# Mutational analysis of a minibinder against Head Tail Connector Protein

The target is Head Tail Connector Protein.

Target sequence: MSDVVGAVDLETAKKQLRVEYTEDDALITAYIAAATAQCEQICGREIVKRTDSNALCESVDTVPAAVKTWVLLTVTDLYEKRGASESPVATGRRFYDHLLDGYRTF

Starting binder sequence: SREEVEELLRKVERIIERYKGGLSSEARYDHLDKAGLGRGQSDEELEELKREADRRFEEARRRGRRDAARLWRALVMAVDVVRVQNAERREAQ

The two are predicted to dock like this:
Amino acid sequence: MSDVVGAVDLETAKKQLRVEYTEDDALITAYIAAATAQCEQICGREIVKRTDSNALCESVDTVPAAVKTWVLLTVTDLYEKRGASESPVATGRRFYDHLLDGYRTF
Amino acid sequence: SREEVEELLRKVERIIERYKGGLSSEARYDHLDKAGLGRGQSDEELEELKREADRRFEEARRRGRRDAARLWRALVMAVDVVRVQNAERREAQ
Repeated sequence: MSDVVGAVDLETAKKQLRVEYTEDDALITAYIAAATAQCEQICGREIVKRTDSNALCESVDTVPAAVKTWVLLTVTDLYEKRGASESPVATGRRFYDHLLDGYRTF
Repeated sequence: SREEVEELLRKVERIIERYKGGLSSEARYDHLDKAGLGRGQSDEELEELKREADRRFEEARRRGRRDAARLWRALVMAVDVVRVQNAERREAQ
């Protein structure tokens, strides 16, 4: 069992979400991990290296802007849906998935 | 131009009024694309769009207009997507 290393840090995500309080820090951290894991599945590689010799980056600091933007958009989608009032997420390609095209292994 | 920025902002306002029952996240970005976002805006125009969208997001949030706030936030973020895409295209040349 391996833990995903988040592609953005918590403070960056909180700025994007306009969340200034700390009560949701654990939730937002979980969304960062979920969004990063989805990103890794789409790209077919680890984003921030844990064990994958083909990982995109050695550290969060070097994650490309396109990947960070994708992850932040996905975290925002998750955060907005936390109230359970959204339509089901459609499977398939999202508008911003193109940001990852240059980072896929396939 | 400022006129093109204002036209796009008016299109977003019309989307808000037409779809008051709310749009999925994917549909919001689709509507923004159809409104013309990502079609030749300069960096200056993109900055102005983001500033105006951010201001309107805050106003909608203060007034409890959840669906409007979500579309304005989508525009704020979509500008970032367009800027990243533009930067990548410049590097590829």

All structures and binding changes reported here are computed predictions, not experimental observations.

## 1. Arg28→Asn/Tyr29→Ile

For Arg28→Asn/Tyr29→Ile, the prediction is much worse binding than the starting design, which serves as the reference. On binder helix 2, Arg28 forms a salt bridge with target Glu80, and Tyr29 rests against target Leu73 and Phe95. The mutant cannot be placed reliably on the target. Loss of the charge, the aromatic ring or both may be responsible.

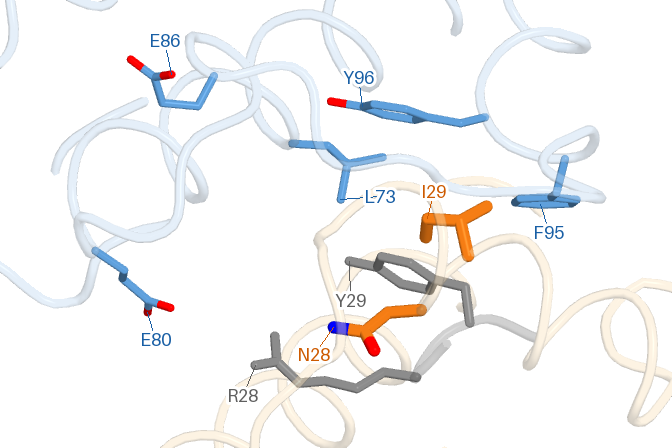
Arg28→Asn/Tyr29→Ile near target Leu73, Glu80, Phe95 and Tyr96, with old side chains gray, new ones orange and target residues blue. Dashes in these pictures mark polar contacts in a single prediction; the text goes by what most predictions agree on, which may be fewer bonds.

## 2. Phe57→Glu/Arg61→Gln

The modeled complex suggests that Phe57→Glu/Arg61→Gln, on helix 3, loosens binding. Glu57 retains the packing of Phe57 against target Arg18 and adds a salt bridge, while position 61 only grazes that arginine in either form. However, binder Arg70 and Arg73 lose their respective backbone hydrogen bond and salt bridge to target Glu80, which may outweigh the new charge pair.

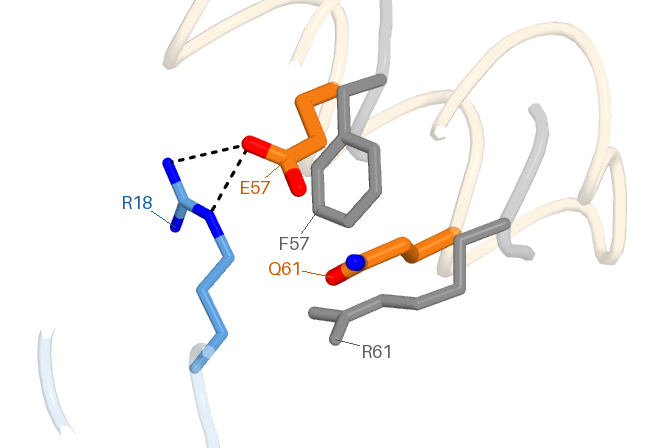
Phe57→Glu/Arg61→Gln beside target Arg18.

## 3. Asp54→Tyr/Glu88→Phe

Applied to the reference, Asp54→Tyr/Glu88→Phe is predicted to strongly disfavor binding. Asp54 on helix 3 pairs with target Arg18, whereas Glu88 on helix 4 lightly contacts target Ala66 and Tyr103. With both acids replaced by aromatic residues, no dependable complex emerges. Removal of the salt bridge is a plausible cause, although the two effects are not separated.

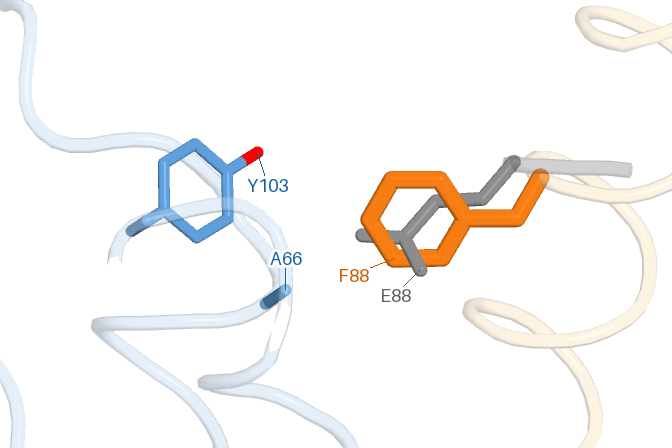
Glu88→Phe with target Ala66 and Tyr103.

## 4. Glu4→Lys/Glu26→Asp

With the reference as the baseline, Glu4→Lys/Glu26→Asp raises predicted affinity. Position 4, on helix 1, has no persistent target contact before or after. Shortening the acid at position 26, on helix 2, shifts a marginal contact from target Ala90 and Arg93 to Arg94. These contacts do not explain the gain. The mutant becomes the reference.

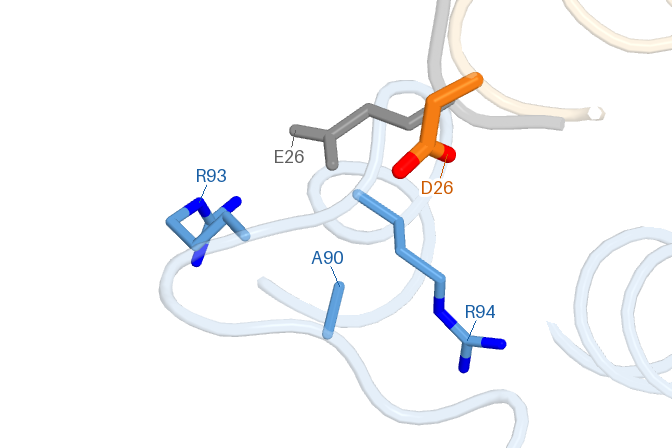
Glu26→Asp near target Ala90, Arg93 and Arg94.

## 5. Arg73→Glu

The Arg73→Glu mutant is expected to bind more weakly than the reference. From helix 4, Arg73 hydrogen-bonds to the target's Leu17 backbone, lies against its Thr76 and pairs with its Glu80. Glu73 only brushes target Gln16 and Arg18, and binder Tyr29, Arg70 and Val84 also lose contacts. A negative charge probably fits poorly so near target Glu80.

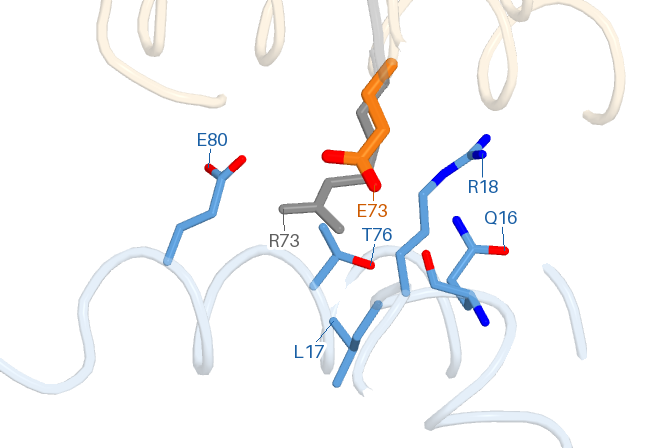
Arg73→Glu among target Gln16, Leu17, Arg18, Thr76 and Glu80.

## 6. Phe57→Tyr/Glu58→Met/Val84→Ala

For Phe57→Tyr/Glu58→Met/Val84→Ala, the computed result is much worse binding. In the reference, Phe57 and Glu58 hold target Arg18 through packing and a salt bridge, while Val84 on helix 4 covers target Ala65, Ala66 and Leu99. The mutant has no well-defined binding mode. It adds a hydroxyl, removes a charge and shrinks a hydrophobic side chain, any of which could contribute.

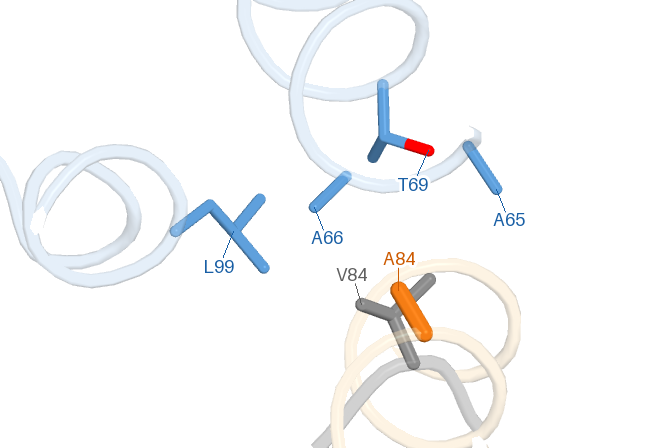
Val84→Ala facing target Ala65, Ala66, Thr69 and Leu99.

## 7. Asp54→Arg/Phe57→Tyr/Gln85→Asn

Modeling suggests that Asp54→Arg/Phe57→Tyr/Gln85→Asn greatly loosens binding. Asp54 and Phe57 normally engage target Arg18, and Gln85 on helix 4 both hydrogen-bonds to and leans on target His98. The mutant's placement is uncertain. Repulsion between the new Arg54 and target Arg18 is a reasonable inference, but the other mutations may also matter.

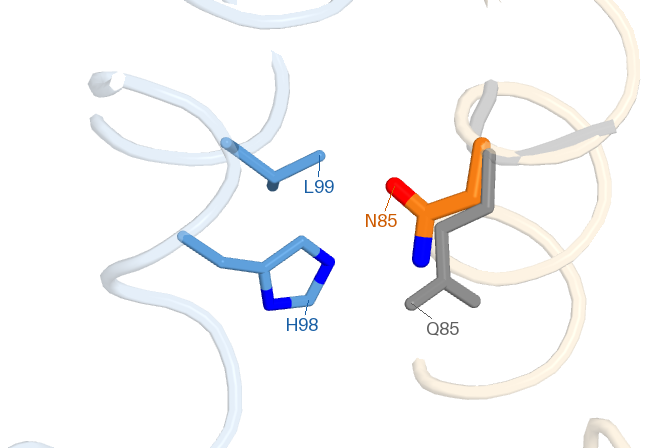
Gln85→Asn near target His98 and Leu99.

## 8. Gln85→Thr

Introduced into the reference, Gln85→Thr strongly favors binding in the model. Thr85 keeps the hydrogen bond to target His98 but gives up the glutamine's packing against it. Nearby, binder Ala78 gains contact with target Phe95, and binder Val81 with target Leu73 and Tyr96, although binder Tyr29 leaves that leucine. The shorter side chain may let helix 4 settle more closely onto the hydrophobic surface. This mutant is the new reference.

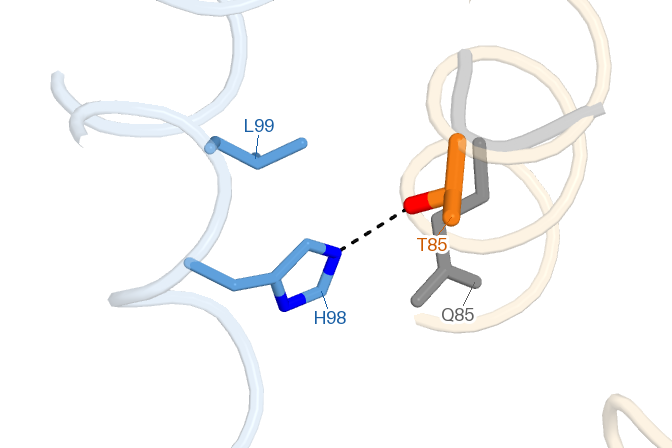
Gln85→Thr near target His98 and Leu99.

## 9. Asp54→Pro

Relative to the reference, Asp54→Pro sharply lowers predicted affinity. The salt bridge to target Arg18 gives way to simple packing, and binder Tyr29 loses contact with target Tyr96. The missing charge probably matters, but proline also lacks a backbone amide hydrogen and may disturb helix 3.

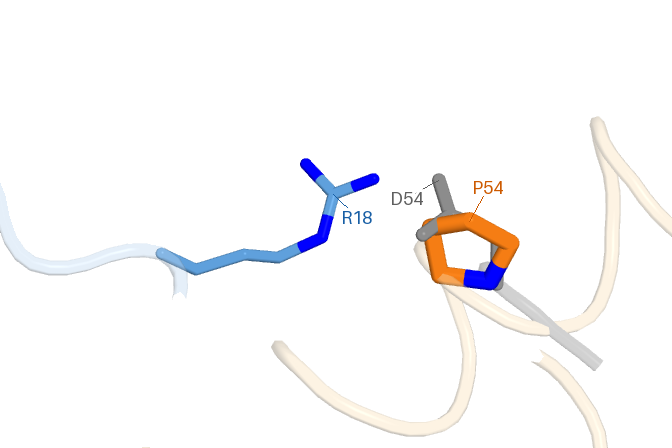
Asp54→Pro beside target Arg18.

## 10. Met77→Leu/Thr85→Glu

The Met77→Leu/Thr85→Glu mutant is expected to show weaker binding than the reference. On helix 4, Leu77 meets target Gln16, Leu73 and Thr76 as methionine does. Glu85 keeps the hydrogen bond to target His98 and packs against it, but binder Tyr29 and Val81 both lose target Tyr96. A glutamine-length side chain at position 85 may undo the closer fit, though neither mutation is tested alone.

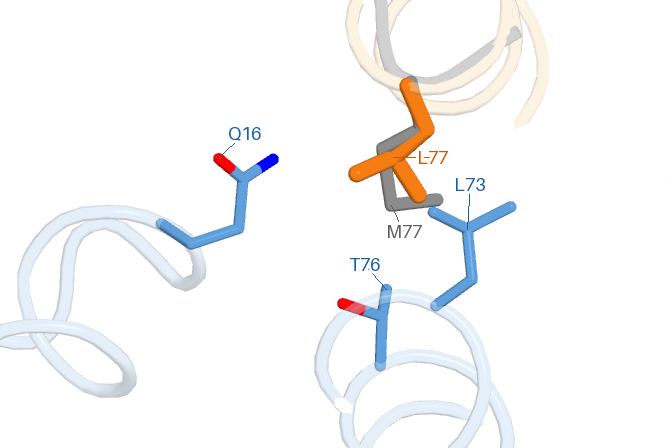
Met77→Leu with target Gln16, Leu73 and Thr76.

## 11. Tyr29→Val/Val81→Phe/Glu88→Leu

For Tyr29→Val/Val81→Phe/Glu88→Leu, the prediction is much worse binding. Binder Tyr29 and Val81 share target Phe95 and Tyr96, with Val81 also reaching target Leu73 and Leu99. Binder Glu88 now hydrogen-bonds to target Tyr103. The mutant yields no trustworthy arrangement, possibly because Val29 leaves a gap or Phe81 crowds a site that valine already fills.

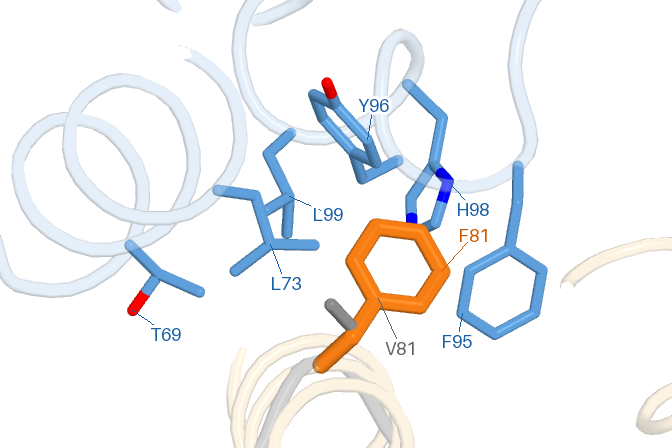
Val81→Phe, with the mutant superimposed on the reference pose, among target Leu73, Phe95, Tyr96 and Leu99.

## 12. Glu88→Met

The modeled complex suggests that Glu88→Met leaves binding essentially unchanged. The hydrogen bond to target Tyr103 disappears, and methionine makes only glancing contact with target Ala66 and Leu99. That bond therefore appears dispensable, as polar contacts that compete with water often are. The reference retains Glu88.

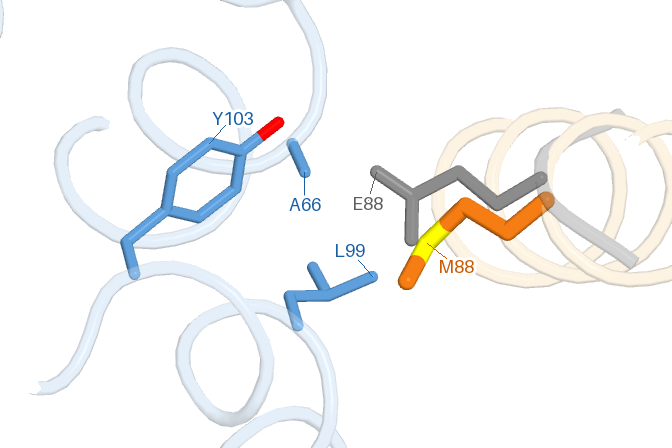
Glu88→Met near target Ala66, Leu99 and Tyr103.

## 13. Asp54→Trp/Met77→Ser/Glu88→Tyr

Applied to the reference, Asp54→Trp/Met77→Ser/Glu88→Tyr is computed to heavily disfavor binding. It replaces the acidic partners of target Arg18 and Tyr103 with bulky rings and puts a small polar residue where methionine covers target Gln16, Leu73 and Thr76. No reliable complex results. Because position 88 tolerates methionine, the other two sites seem likelier causes, although tyrosine may behave differently.

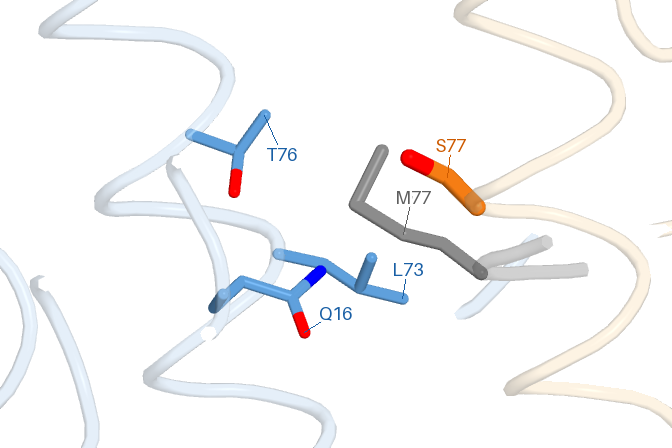
Met77→Ser with target Gln16, Leu73 and Thr76.

## 14. Asp26→Val/Arg70→Ile/Thr85→Ile

With the reference as the baseline, Asp26→Val/Arg70→Ile/Thr85→Ile greatly lowers computed affinity. Asp26 only skims target Arg94, but Arg70 on helix 4 hydrogen-bonds to the backbone of target Glu80, and Thr85 bonds to target His98. The mutant's position on the target is unresolved. Its nonpolar side chains cannot form either bond, which may account for the decline.

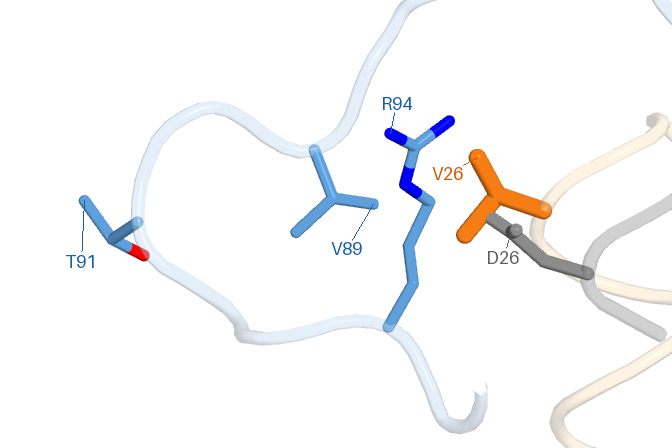
Asp26→Val near target Val89, Thr91 and Arg94.

## 15. Asp54→Thr/Glu58→Asp/Val84→Lys

The Asp54→Thr/Glu58→Asp/Val84→Lys mutant is predicted to bind far more weakly than the reference. Of the acids paired with target Arg18, one is removed and the other shortened. Lysine also brings a charge to the position facing the nonpolar target residues Ala65, Ala66 and Leu99. No convincing pose is found, and the changes in charge are the more plausible causes.

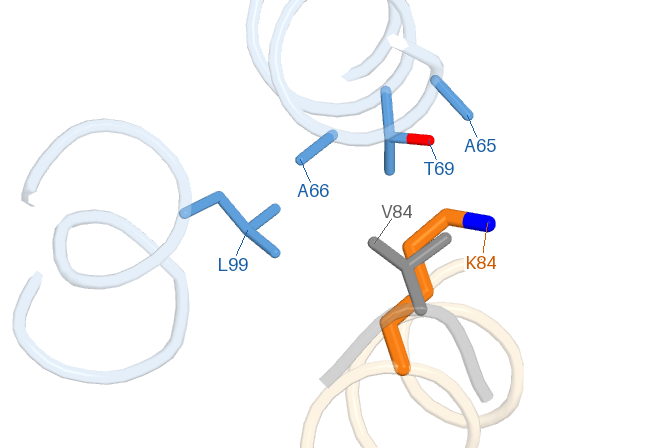
Val84→Lys facing target Ala65, Ala66, Thr69 and Leu99.

## 16. Arg28→Ile

For Arg28→Ile, the modeled result is much worse binding. The salt bridge with target Glu80 is lost, and isoleucine finds no lasting contact in its place. Binder Arg70 also loses its hydrogen bond to that glutamate's backbone, and binder Val81 leaves target Leu73. Arg28 thus appears to anchor the wider interface, consistent with mutant 1.

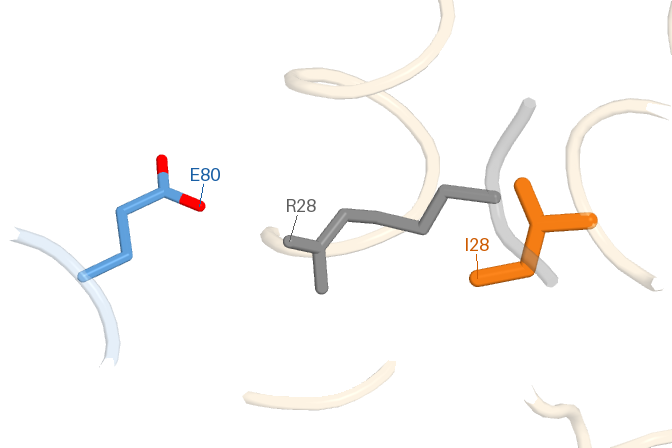
Arg28→Ile beside target Glu80.

## 17. Met77→Leu/Arg83→Gln/Asn86→Arg

The modeled complex suggests that Met77→Leu/Arg83→Gln/Asn86→Arg, all on helix 4, tightens binding. Leu77 keeps target Leu73 but releases target Gln16 and Thr76, and positions 83 and 86 make no stable target contact in either form. Binder Glu88 gains packing against target Tyr103, while binder Arg73 loses its salt bridge to target Glu80. The contacts offer no clear explanation, and Leu77 also occurs in the unfavorable mutant 10, so no single mutation can be credited. All three enter the reference.

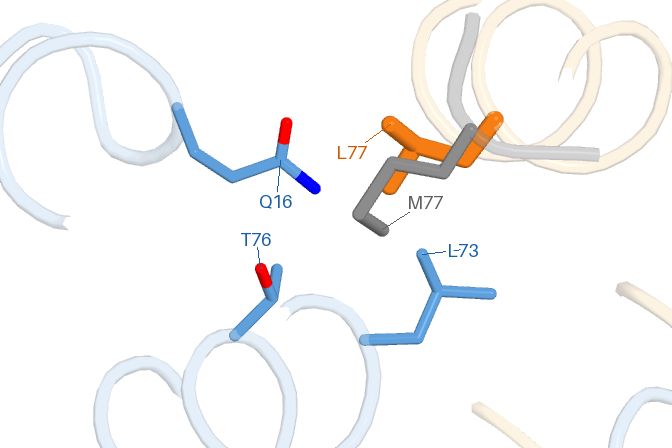
Met77→Leu with target Gln16, Leu73 and Thr76.

## 18. Glu58→Asp

Applied to the reference, Glu58→Asp is predicted to be binding-neutral. The shorter acid preserves the salt bridge with target Arg18, suggesting that either length serves. Binder Arg73 regains its pairing with target Glu80, and binder Glu88 loses its packing against target Tyr103. The mutation is not carried forward.

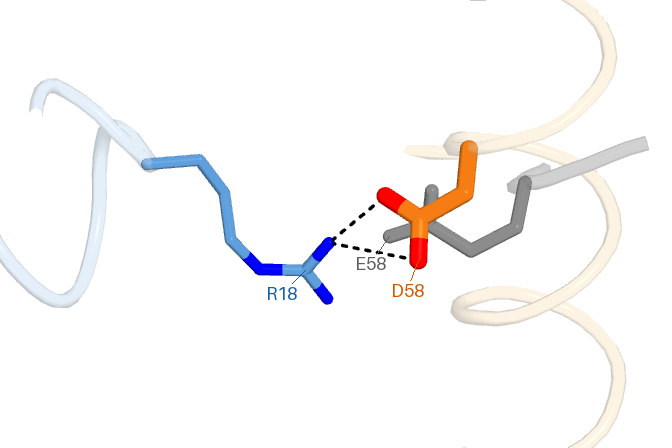
Glu58→Asp beside target Arg18.

## Final design and target preferences

Mutant 17 is the best design overall, with far better predicted binding than the start and a confidently modeled interface. It carries Glu4→Lys/Glu26→Asp/Met77→Leu/Arg83→Gln/Gln85→Thr/Asn86→Arg.

Final binder sequence: SREKVEELLRKVERIIERYKGGLSSDARYDHLDKAGLGRGQSDEELEELKREADRRFEEARRRGRRDAARLWRALVLAVDVVQVTRAERREAQ

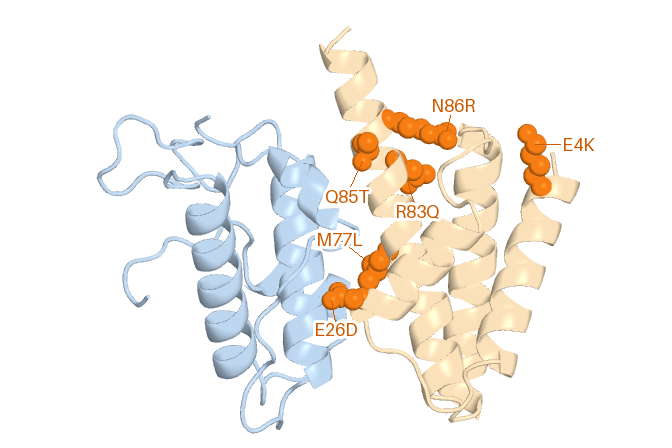
The final complex, with the target pale blue, the binder pale orange and side chains that differ from the start as orange spheres.

The predictions favor complementary charges at two sites. Target Glu80 is best met by binder Arg28, supported by Arg70, with arginine preferred over glutamate at nearby position 73. Target Arg18 is best met by binder Asp54, together with Phe57 and either acid at position 58.

The hydrophobic surface formed by target Leu73, Phe95, Tyr96 and Leu99 suits binder Tyr29, leucine or methionine at 77, and the compact Ala78 and Val81, while binder Val84 covers target Ala66. Support for these choices comes from modeled contacts and combined mutations only. The clearest isolated gain comes from threonine at 85, a short hydrogen-bonding partner for target His98. Position 88 accepts glutamate or methionine.

The predictions argue against replacing binder Arg28 or Asp54 and against reversing the charge at 73. More tentatively, they disfavor losing the ring at 29, serine at 77, added bulk at 81, a charge at 84, and a long or nonpolar side chain at 85.